# Reading a Binding Site on a TusA Family Protein

One isoleucine, in a loop near the start of the target, is a good place to begin. The target is a sulfurtransferase TusA family protein from a Nitrospinota bacterium, and the binder is an antibody Fv, a heavy and a light variable domain. Here are the two sequences, with residues counted straight along each chain rather than by an antibody scheme.

Target: MVGQTPATIADKFIDISNEVCPMSFVLTKLAIEELADGQVLELVCGAGDPVRNISIQLKDEGHTIINVKREGEKHFRLQIRKNN

Starting antibody, heavy then light: VH: EVQLVQSGAEVKKPGASVKVSCKASGFTFTDFGMHWVRQRPGQGLEWIGWINTRNGLTMFDPKFQGKARITVDASISTAYLELSRLRSDDTAVYYCSRQKLLYWGQGTLVTVSS VL: AVVMTQTPLSLPVTLGQPASISCKSSQSLLDDDGGIFLNWFQQRPGQSPKRLIYLVSKRDSGVPDRFSGSGSGTDFTLKISRVEAEDLGVYYCWQTLENPLTFGQGTKLEIK

Predicted structure:
């Protein structure tokens, strides 16, 4: 268990797995606003509609989803780079 | 107001270890990762590594892997850098920083000499 | 690891005159989405480094407009249109595209 695992370093962390729209997106947008452009938000959300909906909205806002990882049965971990 | 306040200067002999602290205030400690960077005398900056303060995941420049250890104590909003088996060329100012070097601690001089 | 090379390492200047610092990366800093992750930092004597420029050319909040960044691919330039006494110090480029994060060697801006 030696060596560095390749991963994008996140600047801010948020967990919205207990949130539903529209609050999940509002909280995500507020978190992104605390970043400088080009910085990375790491976000945990629910599987299914939550991850699909947040992904669509982040892309519509012009941000980039640079990593998606399933965590357990019901969650996803996303890394989002702020563009704009 | 975001503040990162580091522990005081250290003088060590070769072969010893040192642990530098970085106490954070003005923000939720576990919402942001923490970087460590060093600056050797008359030389530039070197990135040592980073810690996810929420889950403890670390990442290091390979040249510090096995030499540096980064930990946190979230209950007191403090990050730590520990360096082992110190050599004279580890003499440097060590900085903690948040958000890819947007906010910086004041630095901690570690001197390693016989 | 991405190697960042700055030139010159020491730049003597006269106040009021322009200054220019070059930074070259060993590989492209362009990501898949068109962002170029090259930053410039200023370290005044006795102080912690401060970010000046991100994404090649975007000035951070509070940075005077006499500072400008440019470049593409692997070649980047920081310019100061008219050097003031408060600009003295060391300037670093650094890249945030690839881990490990890497810095240039620094350019010391000093009075002739």
């Amino acid at each position: 268990m030696v060596g560095q695992t390749p991963a994008t370093i996140a600047d801010k962390f948020i967990d919205i797995s207990n949130e539903v729209c529209p609050m999940s997106f509002v909280l995500t947008k507020l978190a992104i606003e605390e970043l400088a452009d080009g910085q990375v938000l790491e976000l945990v959300c629910g599987a299914g509609d939550p991850v699909r909906n947040i992904s669509i909205q982040l892309k519509d806002e012009g941000h980039t989803i640079i990593n998606v990882k399933r965590e357990g049965e019901k969650h996803f971990r996303l890394q989002i780079r702020k563009n704009n | 107001e975001v503040q990162l306040v580091q522990s005081g200067a250290e003088v060590k002999k070769p072969g010893a270890s040192v642990k530098v602290s970085c106490k954070a205030s003005g923000f939720t400690f576990t919402d942001f990762g923490m970087h460590w960077v060093r600056q050797r005398p008359g030389q530039g900056l070197e990135w040592i590594g980073w810690i996810n303060t929420r889950n403890g995941l670390t990442m290091f420049d390979p040249k510090f892997q096995g030499k540096a250890r980064i930990t946190v104590d979230a209950s007191i909003s403090t990050a730590y850098l520990e360096l082992s088996r110190l050599r004279s060329d580890d003499t440097a100012v060590y900085y903690c920083s948040r958000q890819k070097l947007l906010y910086w601690g004041q630095g901690t001089l570690v001197t390693v000499s016989s | 690891a991405v190697v960042m090379t700055q030139t010159p390492l020491s730049l003597p200047v006269t106040l009021g005159q322009p200054a220019s610092i070059s930074c070259k990366s060993s590989q492209s800093l362009l990501d898949d989405d068109g962002g170029i992750f090259l930053n410039w930092f200023q370290q005044r004597p006795g102080q912690s480094p401060k970010r000046l420029i991100y994404l090649v050319s975007k000035r951070d909040s509070g940075v005077p407009d006499r500072f400008s960044g440019s470049g593409s691919g692997t070649d980047f330039t920081l310019k100061i249109s008219r050097v003031e006494a408060e600009d003295l110090g060391v300037y670093y480029c650094w890249q945030t595209l690839e881990n490990p994060l890497t810095f240039g060697q620094g350019t010391k801006l000093e009075i002739k």

The isoleucine is the target's I9. In the starting model, heavy H35, W47, W50, M59 and K100 all press against it, and light N99 joins from the other side. Around it lie the target's charged D11 and K12 and its aromatic F13. Farther off, D37, T64 and R81 face the light chain.

Everything here is computed, not measured: a structure prediction model's view of the interface supplies both the poses and the effect of each sequence change. Each variant below is compared with the current lead, the best design so far, which at first is the starting antibody. What would you expect each edit to do?

## From R81 across to F13

Suppose a colleague thinks that light F37I, in the first light-chain loop (CDR-L1), makes the antibody bind more poorly than the current lead. Is that so? Not according to the prediction: binding is comparable, and the lead stays as it is. F37 lies against the target's G38 and R81, while I37 keeps only a slight touch on R81. The smaller, non-aromatic side chain gives up contact, but apparently little that matters to the prediction.

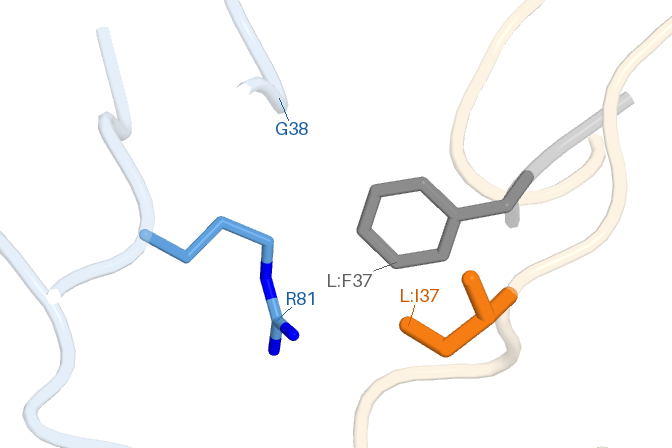
Light F37I beside target residues G38 and R81, with the old side chain in gray, the new one in orange and the target in blue. Here and below, any dashes link polar atoms that lie close in one sampled model; the text goes by what most predictions agree on, which may be fewer bonds.

Next, heavy N52G, in CDR-H2. Does this variant have improved binding compared with the current lead? No, predicted binding declines sharply, and the edit is dropped. N52 rests on the target's F13. Glycine has no side chain to put there, which probably contributes to the loss. The model also settles on no trustworthy pose for this variant, so its contacts can't be compared in detail.

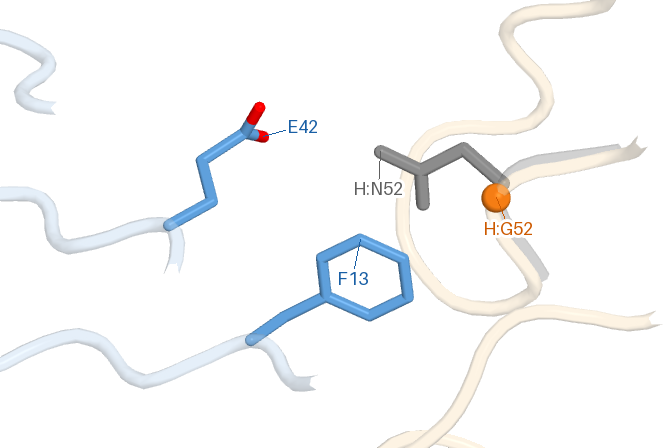
Heavy N52G, laid onto the earlier design's pose, near target residues F13 and E42.

## The loops over I9 and D11

How is binding affected by light P100Q, in CDR-L3? Positively, the model predicts, and this variant becomes the current lead. Yet neither P100 nor Q100 makes a steady contact with the target. The visible change is next door, where the side chain of light N99 gains a hydrogen bond to the backbone of I9. The new glutamine may help its neighbor indirectly, though the contacts don't show how.

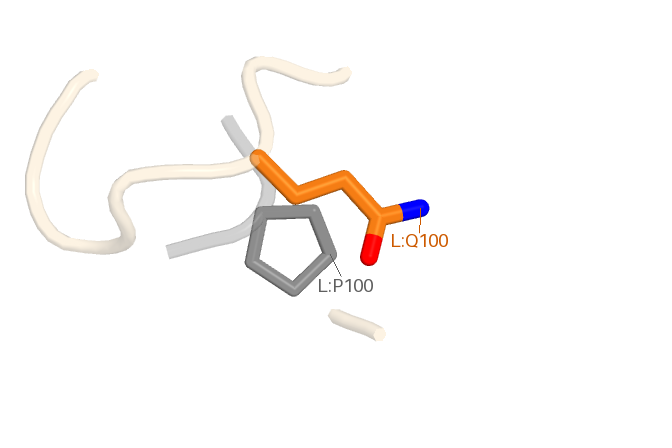
Light P100Q, with no target residue close enough to be drawn.

Does the heavy K100E variant, changed in CDR-H3, hold on to the target more tightly? Seemingly not; its predicted grip loosens severely, and the lead keeps K100. That lysine forms a salt bridge with D11, rests against it, and hydrogen-bonds to the backbone of I9. Glutamate reverses the charge, so attraction to D11 likely becomes repulsion. Again there is no reliable pose from which to read the new contacts.

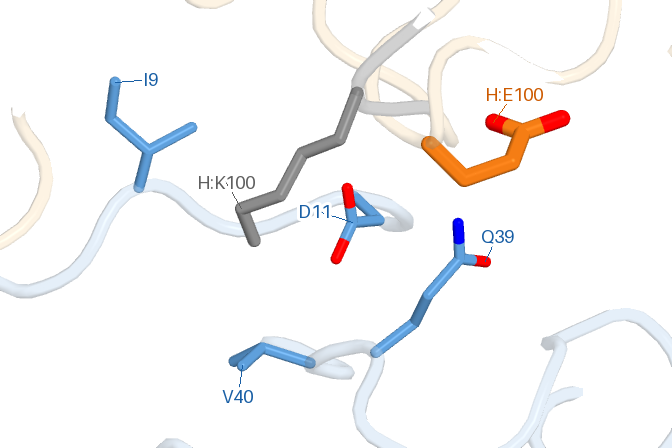
Heavy K100E, laid onto the earlier design's pose, near target residues I9, D11, Q39 and V40.

What is the expected effect of heavy W50F, in CDR-H2? It is expected to diminish binding, so W50 stays. The tryptophan covers both I9 and F13; the phenylalanine reaches only I9. Several neighbors gain contacts, including a hydrogen bond from heavy R54 to the backbone of F13, but they don't make up the difference. The likely reason is size: the smaller ring covers less of this greasy patch.

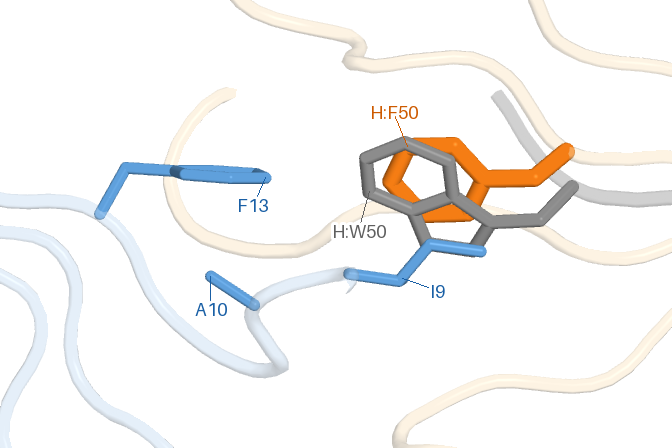
Heavy W50F near target residues I9, A10 and F13.

## The D37 side

Would you agree with a colleague who says that light G35K, in CDR-L1, binds more poorly than the current lead? The prediction disagrees: it binds more strongly, and K35 is carried forward. Glycine makes no steady contact here. Lysine forms a salt bridge with D37, hydrogen-bonds to N83, and lies against G38 and N83. A positive, extended side chain plausibly suits this spot because D37 is negative. Light Y54 does lose its contact with D37, an apparently acceptable price.

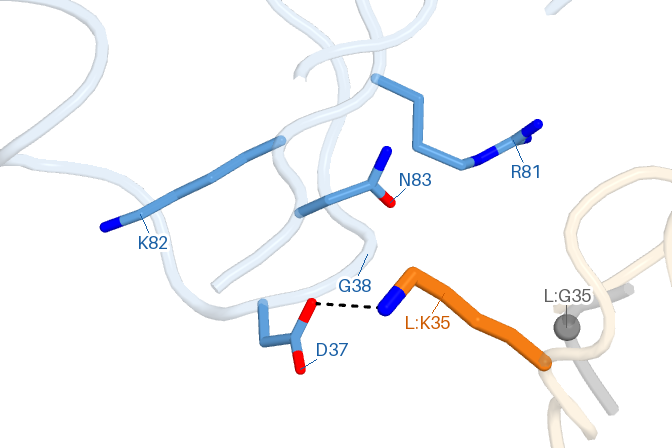
Light G35K near target residues D37, G38, R81, K82 and N83.

With K35 in place, is binding improved by heavy K100E, the same CDR-H3 edit on a new background? No, binding is again predicted to decline greatly, and K100 remains. This time the pose can be read. E100 sits against D11, like charge facing like charge, in place of the lysine's salt bridge and its hydrogen bond to the backbone of I9. Across the interface, light K35 also loses its salt bridge with D37. Repulsion at D11 is a reasonable suspect.

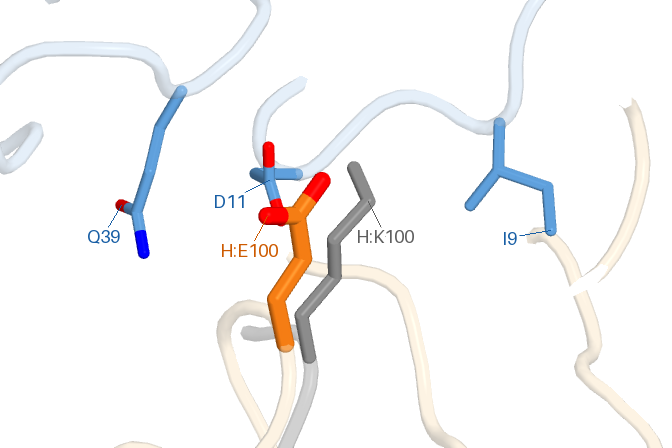
Heavy K100E, tried with light K35 present, near target residues I9, D11 and Q39.

How is binding affected by light Y54K, a framework position beside CDR-L2? Negatively, by the model's estimate, so the tyrosine is kept. On paper, a lysine near the target's D37 sounds helpful. In the model it forms no salt bridge, only grazing D37 and A36, much as Y54 grazed D37. The contacts don't explain the decline; they show only that an opposite charge nearby doesn't guarantee a bond.

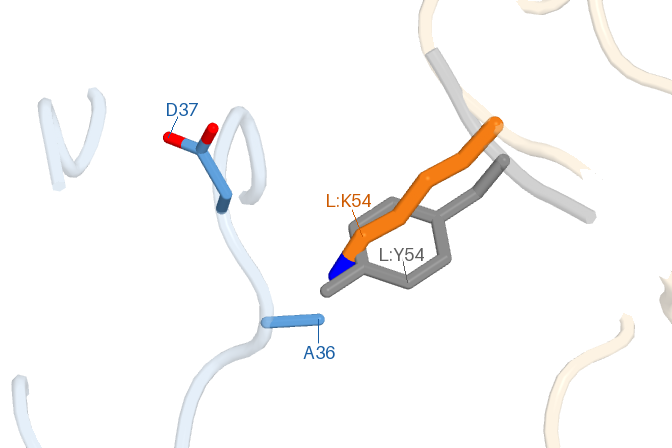
Light Y54K near target residues A36 and D37.

## Charges at D11, K12 and R81

Now two heavy-chain edits at once: D31E in CDR-H1 and K100L in CDR-H3. Does this double variant hold on more tightly? Seemingly not; its predicted grip loosens, and neither edit is kept. E31 preserves the salt bridge with K12 and the backbone hydrogen bond with F13, but brings its negative charge close to the target's E34. L100 still touches D11 but cannot form the lysine's salt bridge. Either change could carry the cost, and this trial can't separate them.

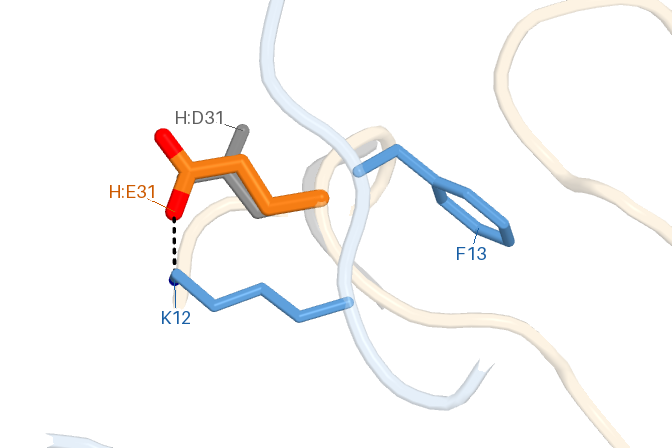
Heavy D31E, from the variant that also carries heavy K100L, near target residues K12 and F13.

What effect should we expect from light D31G, in CDR-L1? Essentially none, the model suggests, and the lead stays unchanged. That may surprise you, because D31 forms a salt bridge with the target's R81 and G31 touches nothing steadily. Light D33 even loses its hydrogen bond to T64. The inference is that this charge pair counts for little in the prediction, however appealing it looks.

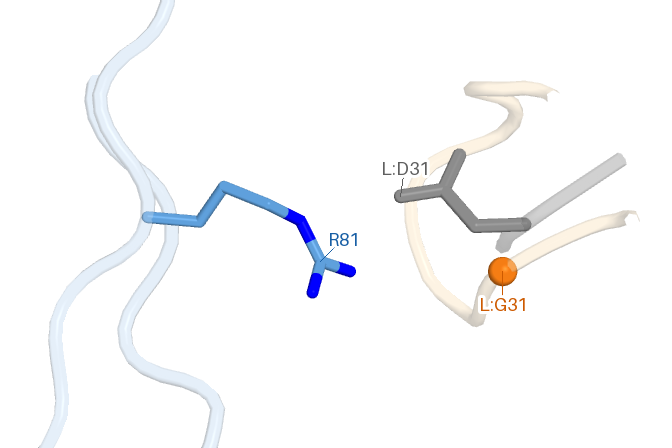
Light D31G near target residue R81.

Is a colleague right to think that heavy K100Q, in CDR-H3, binds more poorly than the current lead? Not as far as the model can tell: binding is predicted to be comparable, and K100 stays. Glutamine gives up the salt bridge with D11 and the hydrogen bond to the backbone of I9, but it hydrogen-bonds to D11 and rests against it. Being polar and uncharged, it probably suits an acidic neighbor well enough.

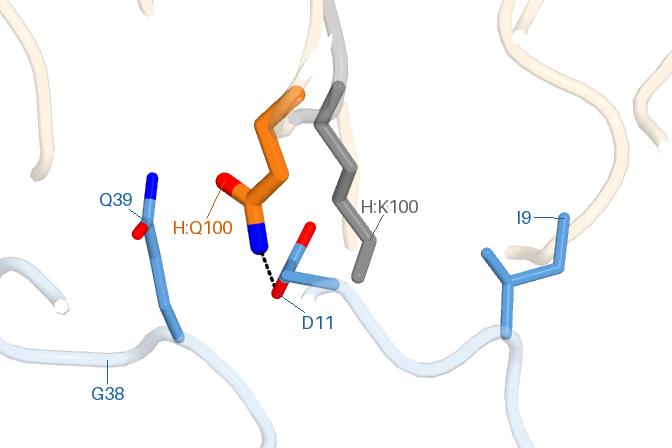
Heavy K100Q near target residues I9, D11, G38 and Q39.

## N83, I9 and F13

Has light K35V, in CDR-L1, improved binding? No, predicted binding declines, and the lysine stays. V35 makes no steady contact with the target, so the salt bridge with D37, the hydrogen bond to N83 and the contact with G38 all disappear. Valine is short and uncharged, so it likely cannot replace what lysine does here.

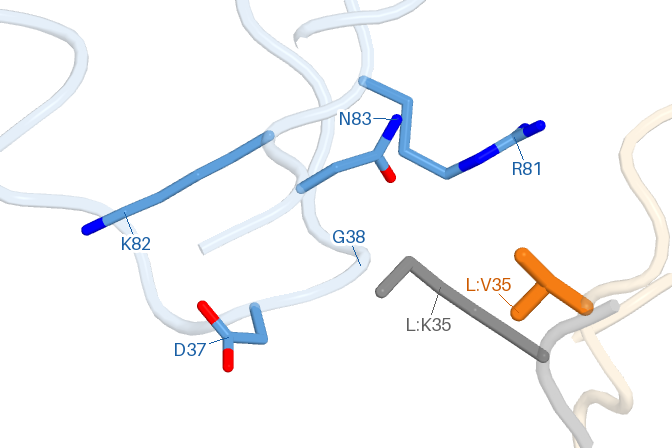
Light K35V near target residues D37, G38, R81, K82 and N83.

How does light N99G, in CDR-L3, affect binding? Negatively, on the model's reckoning, and N99 is retained. The asparagine's side chain hydrogen-bonds to the backbones of A7 and I9 and lies against T8 and I9. G99 has no side chain to do this and only grazes I9. Light K35 also loses its bonds to D37 and N83, so the effect reaches beyond this one position. Losing the polar side chain is the simplest explanation.

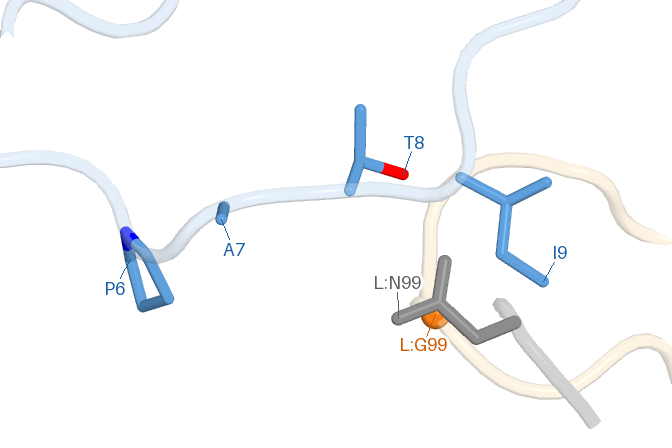
Light N99G near target residues P6, A7, T8 and I9.

Does heavy T30I, in CDR-H1, give a tighter hold? Seemingly not; the predicted grip stays similar, and T30 remains. Threonine and isoleucine alike make only glancing contact with F13. Heavy Q99 settles against Q39 in the variant, without a clear benefit. A position this marginal probably has little to offer or to lose.

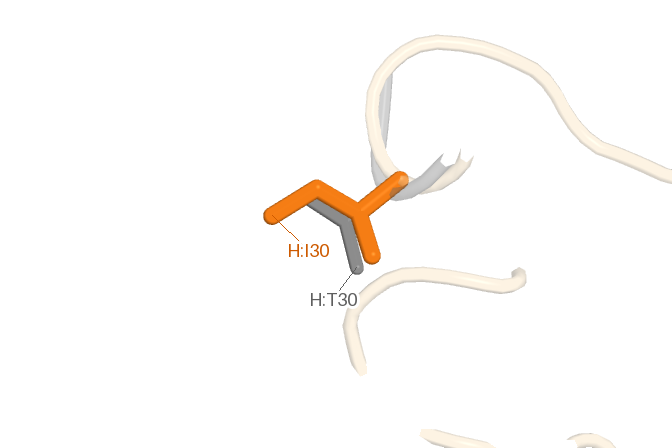
Heavy T30I, with no target residue close enough to be drawn.

What is the expected effect of heavy N52F, in CDR-H2, which places an aromatic ring next to the target's own F13? It is expected to diminish binding badly, and the edit is discarded. F52 does rest on F13, as N52 did, but heavy W47 loses its contact with I9. Glycine and phenylalanine both fail here, and both lack asparagine's polar side chain. That shared loss may matter, though phenylalanine's bulk could also be a problem.

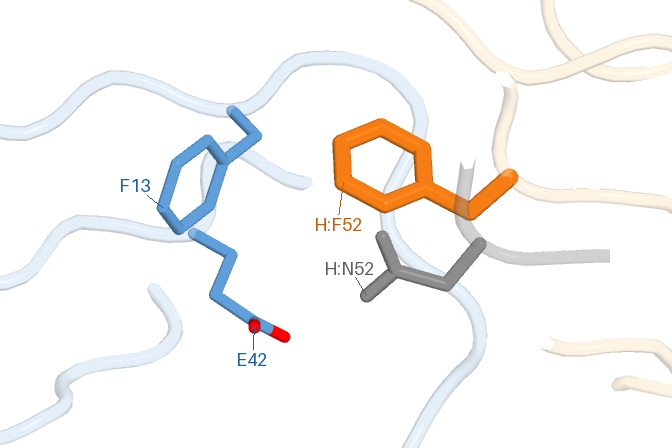
Heavy N52F near target residues F13 and E42.

## The D11 to L35 surface

Could a colleague be right that heavy F32W, in CDR-H1, binds more poorly than the current lead? The model says otherwise: it is predicted to bind more strongly, and W32 joins the lead. F32 covers only K12. W32 spreads over D11, K12, E34 and L35, and heavy G33 gains a backbone hydrogen bond with D11. The larger aromatic side chain probably helps by covering more surface.

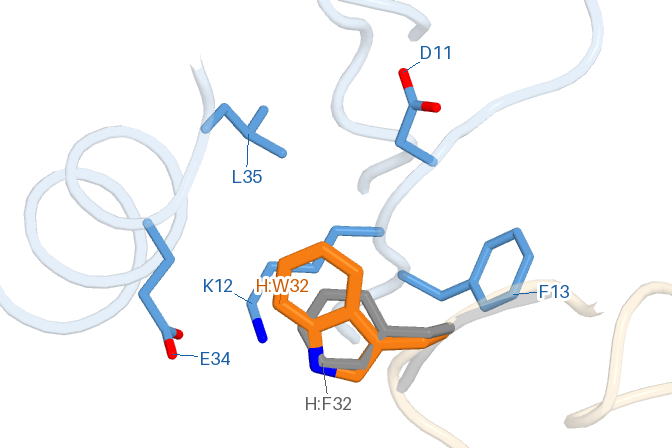
Heavy F32W near target residues D11, K12, F13, E34 and L35.

With W32 present, consider heavy K100E in CDR-H3 together with light V56L in CDR-L2. Has binding improved? Yes, it is predicted to improve, and both edits are carried forward. E100 still has its negative charge close to D11, but its backbone hydrogen-bonds to D11 and it rests against Q39. Neither V56 nor L56 touches the target steadily. The contacts don't explain the gain. The background or the partner edit may matter, and the two edits can't be credited separately.

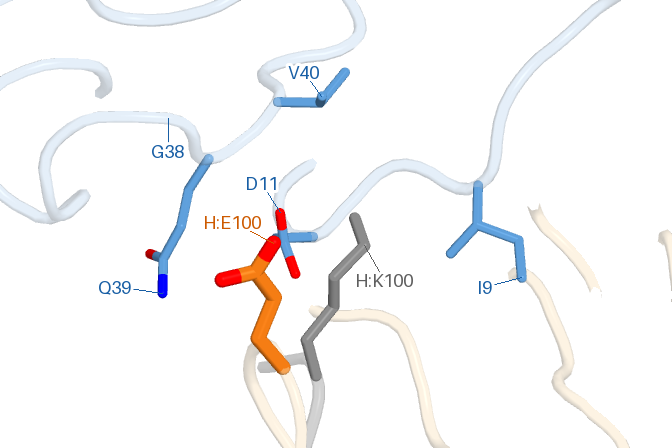
Heavy K100E, from the variant that also carries light V56L, near target residues I9, D11, G38, Q39 and V40.

How is binding affected by heavy D31F in CDR-H1 combined with light K58N in CDR-L2? Very negatively, the model predicts, and the lead keeps D31 and K58. F31 retains the backbone hydrogen bond with F13 but loses the salt bridge with K12. N58 loses the salt bridge with D37 and touches nothing steadily. Removing two charged partners at once likely hurts, though the trial doesn't say which loss matters more.

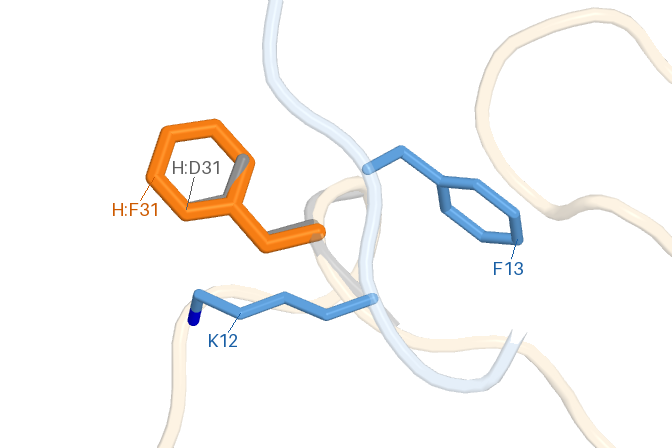
Heavy D31F, from the variant that also carries light K58N, near target residues K12 and F13.

## The whole interface

The best design overall carries heavy F32W and K100E with light G35K, V56L and P100Q. It is predicted to bind far better than the starting antibody; whether it really binds is unknown.

Final antibody, heavy then light: VH: EVQLVQSGAEVKKPGASVKVSCKASGFTFTDWGMHWVRQRPGQGLEWIGWINTRNGLTMFDPKFQGKARITVDASISTAYLELSRLRSDDTAVYYCSRQELLYWGQGTLVTVSS VL: AVVMTQTPLSLPVTLGQPASISCKSSQSLLDDDGKIFLNWFQQRPGQSPKRLIYLLSKRDSGVPDRFSGSGSGTDFTLKISRVEAEDLGVYYCWQTLENQLTFGQGTKLEIK

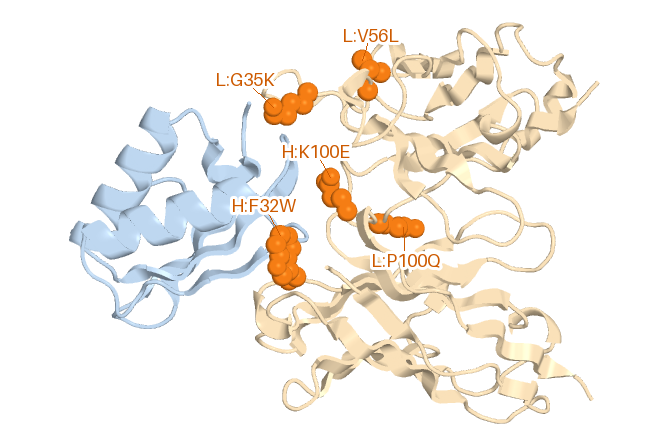
The whole final complex, with the target in pale blue, the binder in pale orange, and the side chains that differ from the start as orange spheres.

## What this target wants from a binder

Around I9 and F13, the predictions favor broad aromatic cover from the heavy chain. W50 does better than phenylalanine, and W32 extends the cover from D11 to L35. Heavy position 52 favors asparagine, since both glycine and phenylalanine cost a great deal. In the final model its side chain also hydrogen-bonds to the target's E42.

On the light chain, N99 is worth keeping for its polar side chain, which holds the backbones of A7 and I9. Position 35 favors a long, positive side chain that can meet D37 and N83; glycine and valine both do worse. Near D37, though, placement matters as much as charge, as lysine at light position 54 shows.

Heavy D31 and light K58 pair with K12 and D37. Keeping both looks prudent, although they were removed only together. By contrast, light D31, light F37 and heavy T30 tolerate the single edits tried.

Heavy position 100 calls for the most caution. Lysine and glutamine perform alike on one background, and glutamate facing D11 fails badly twice, yet glutamate appears in the best design, alongside W32 and L56. The predictions therefore favor avoiding a lone negative charge there by default, and testing it again when its surroundings change.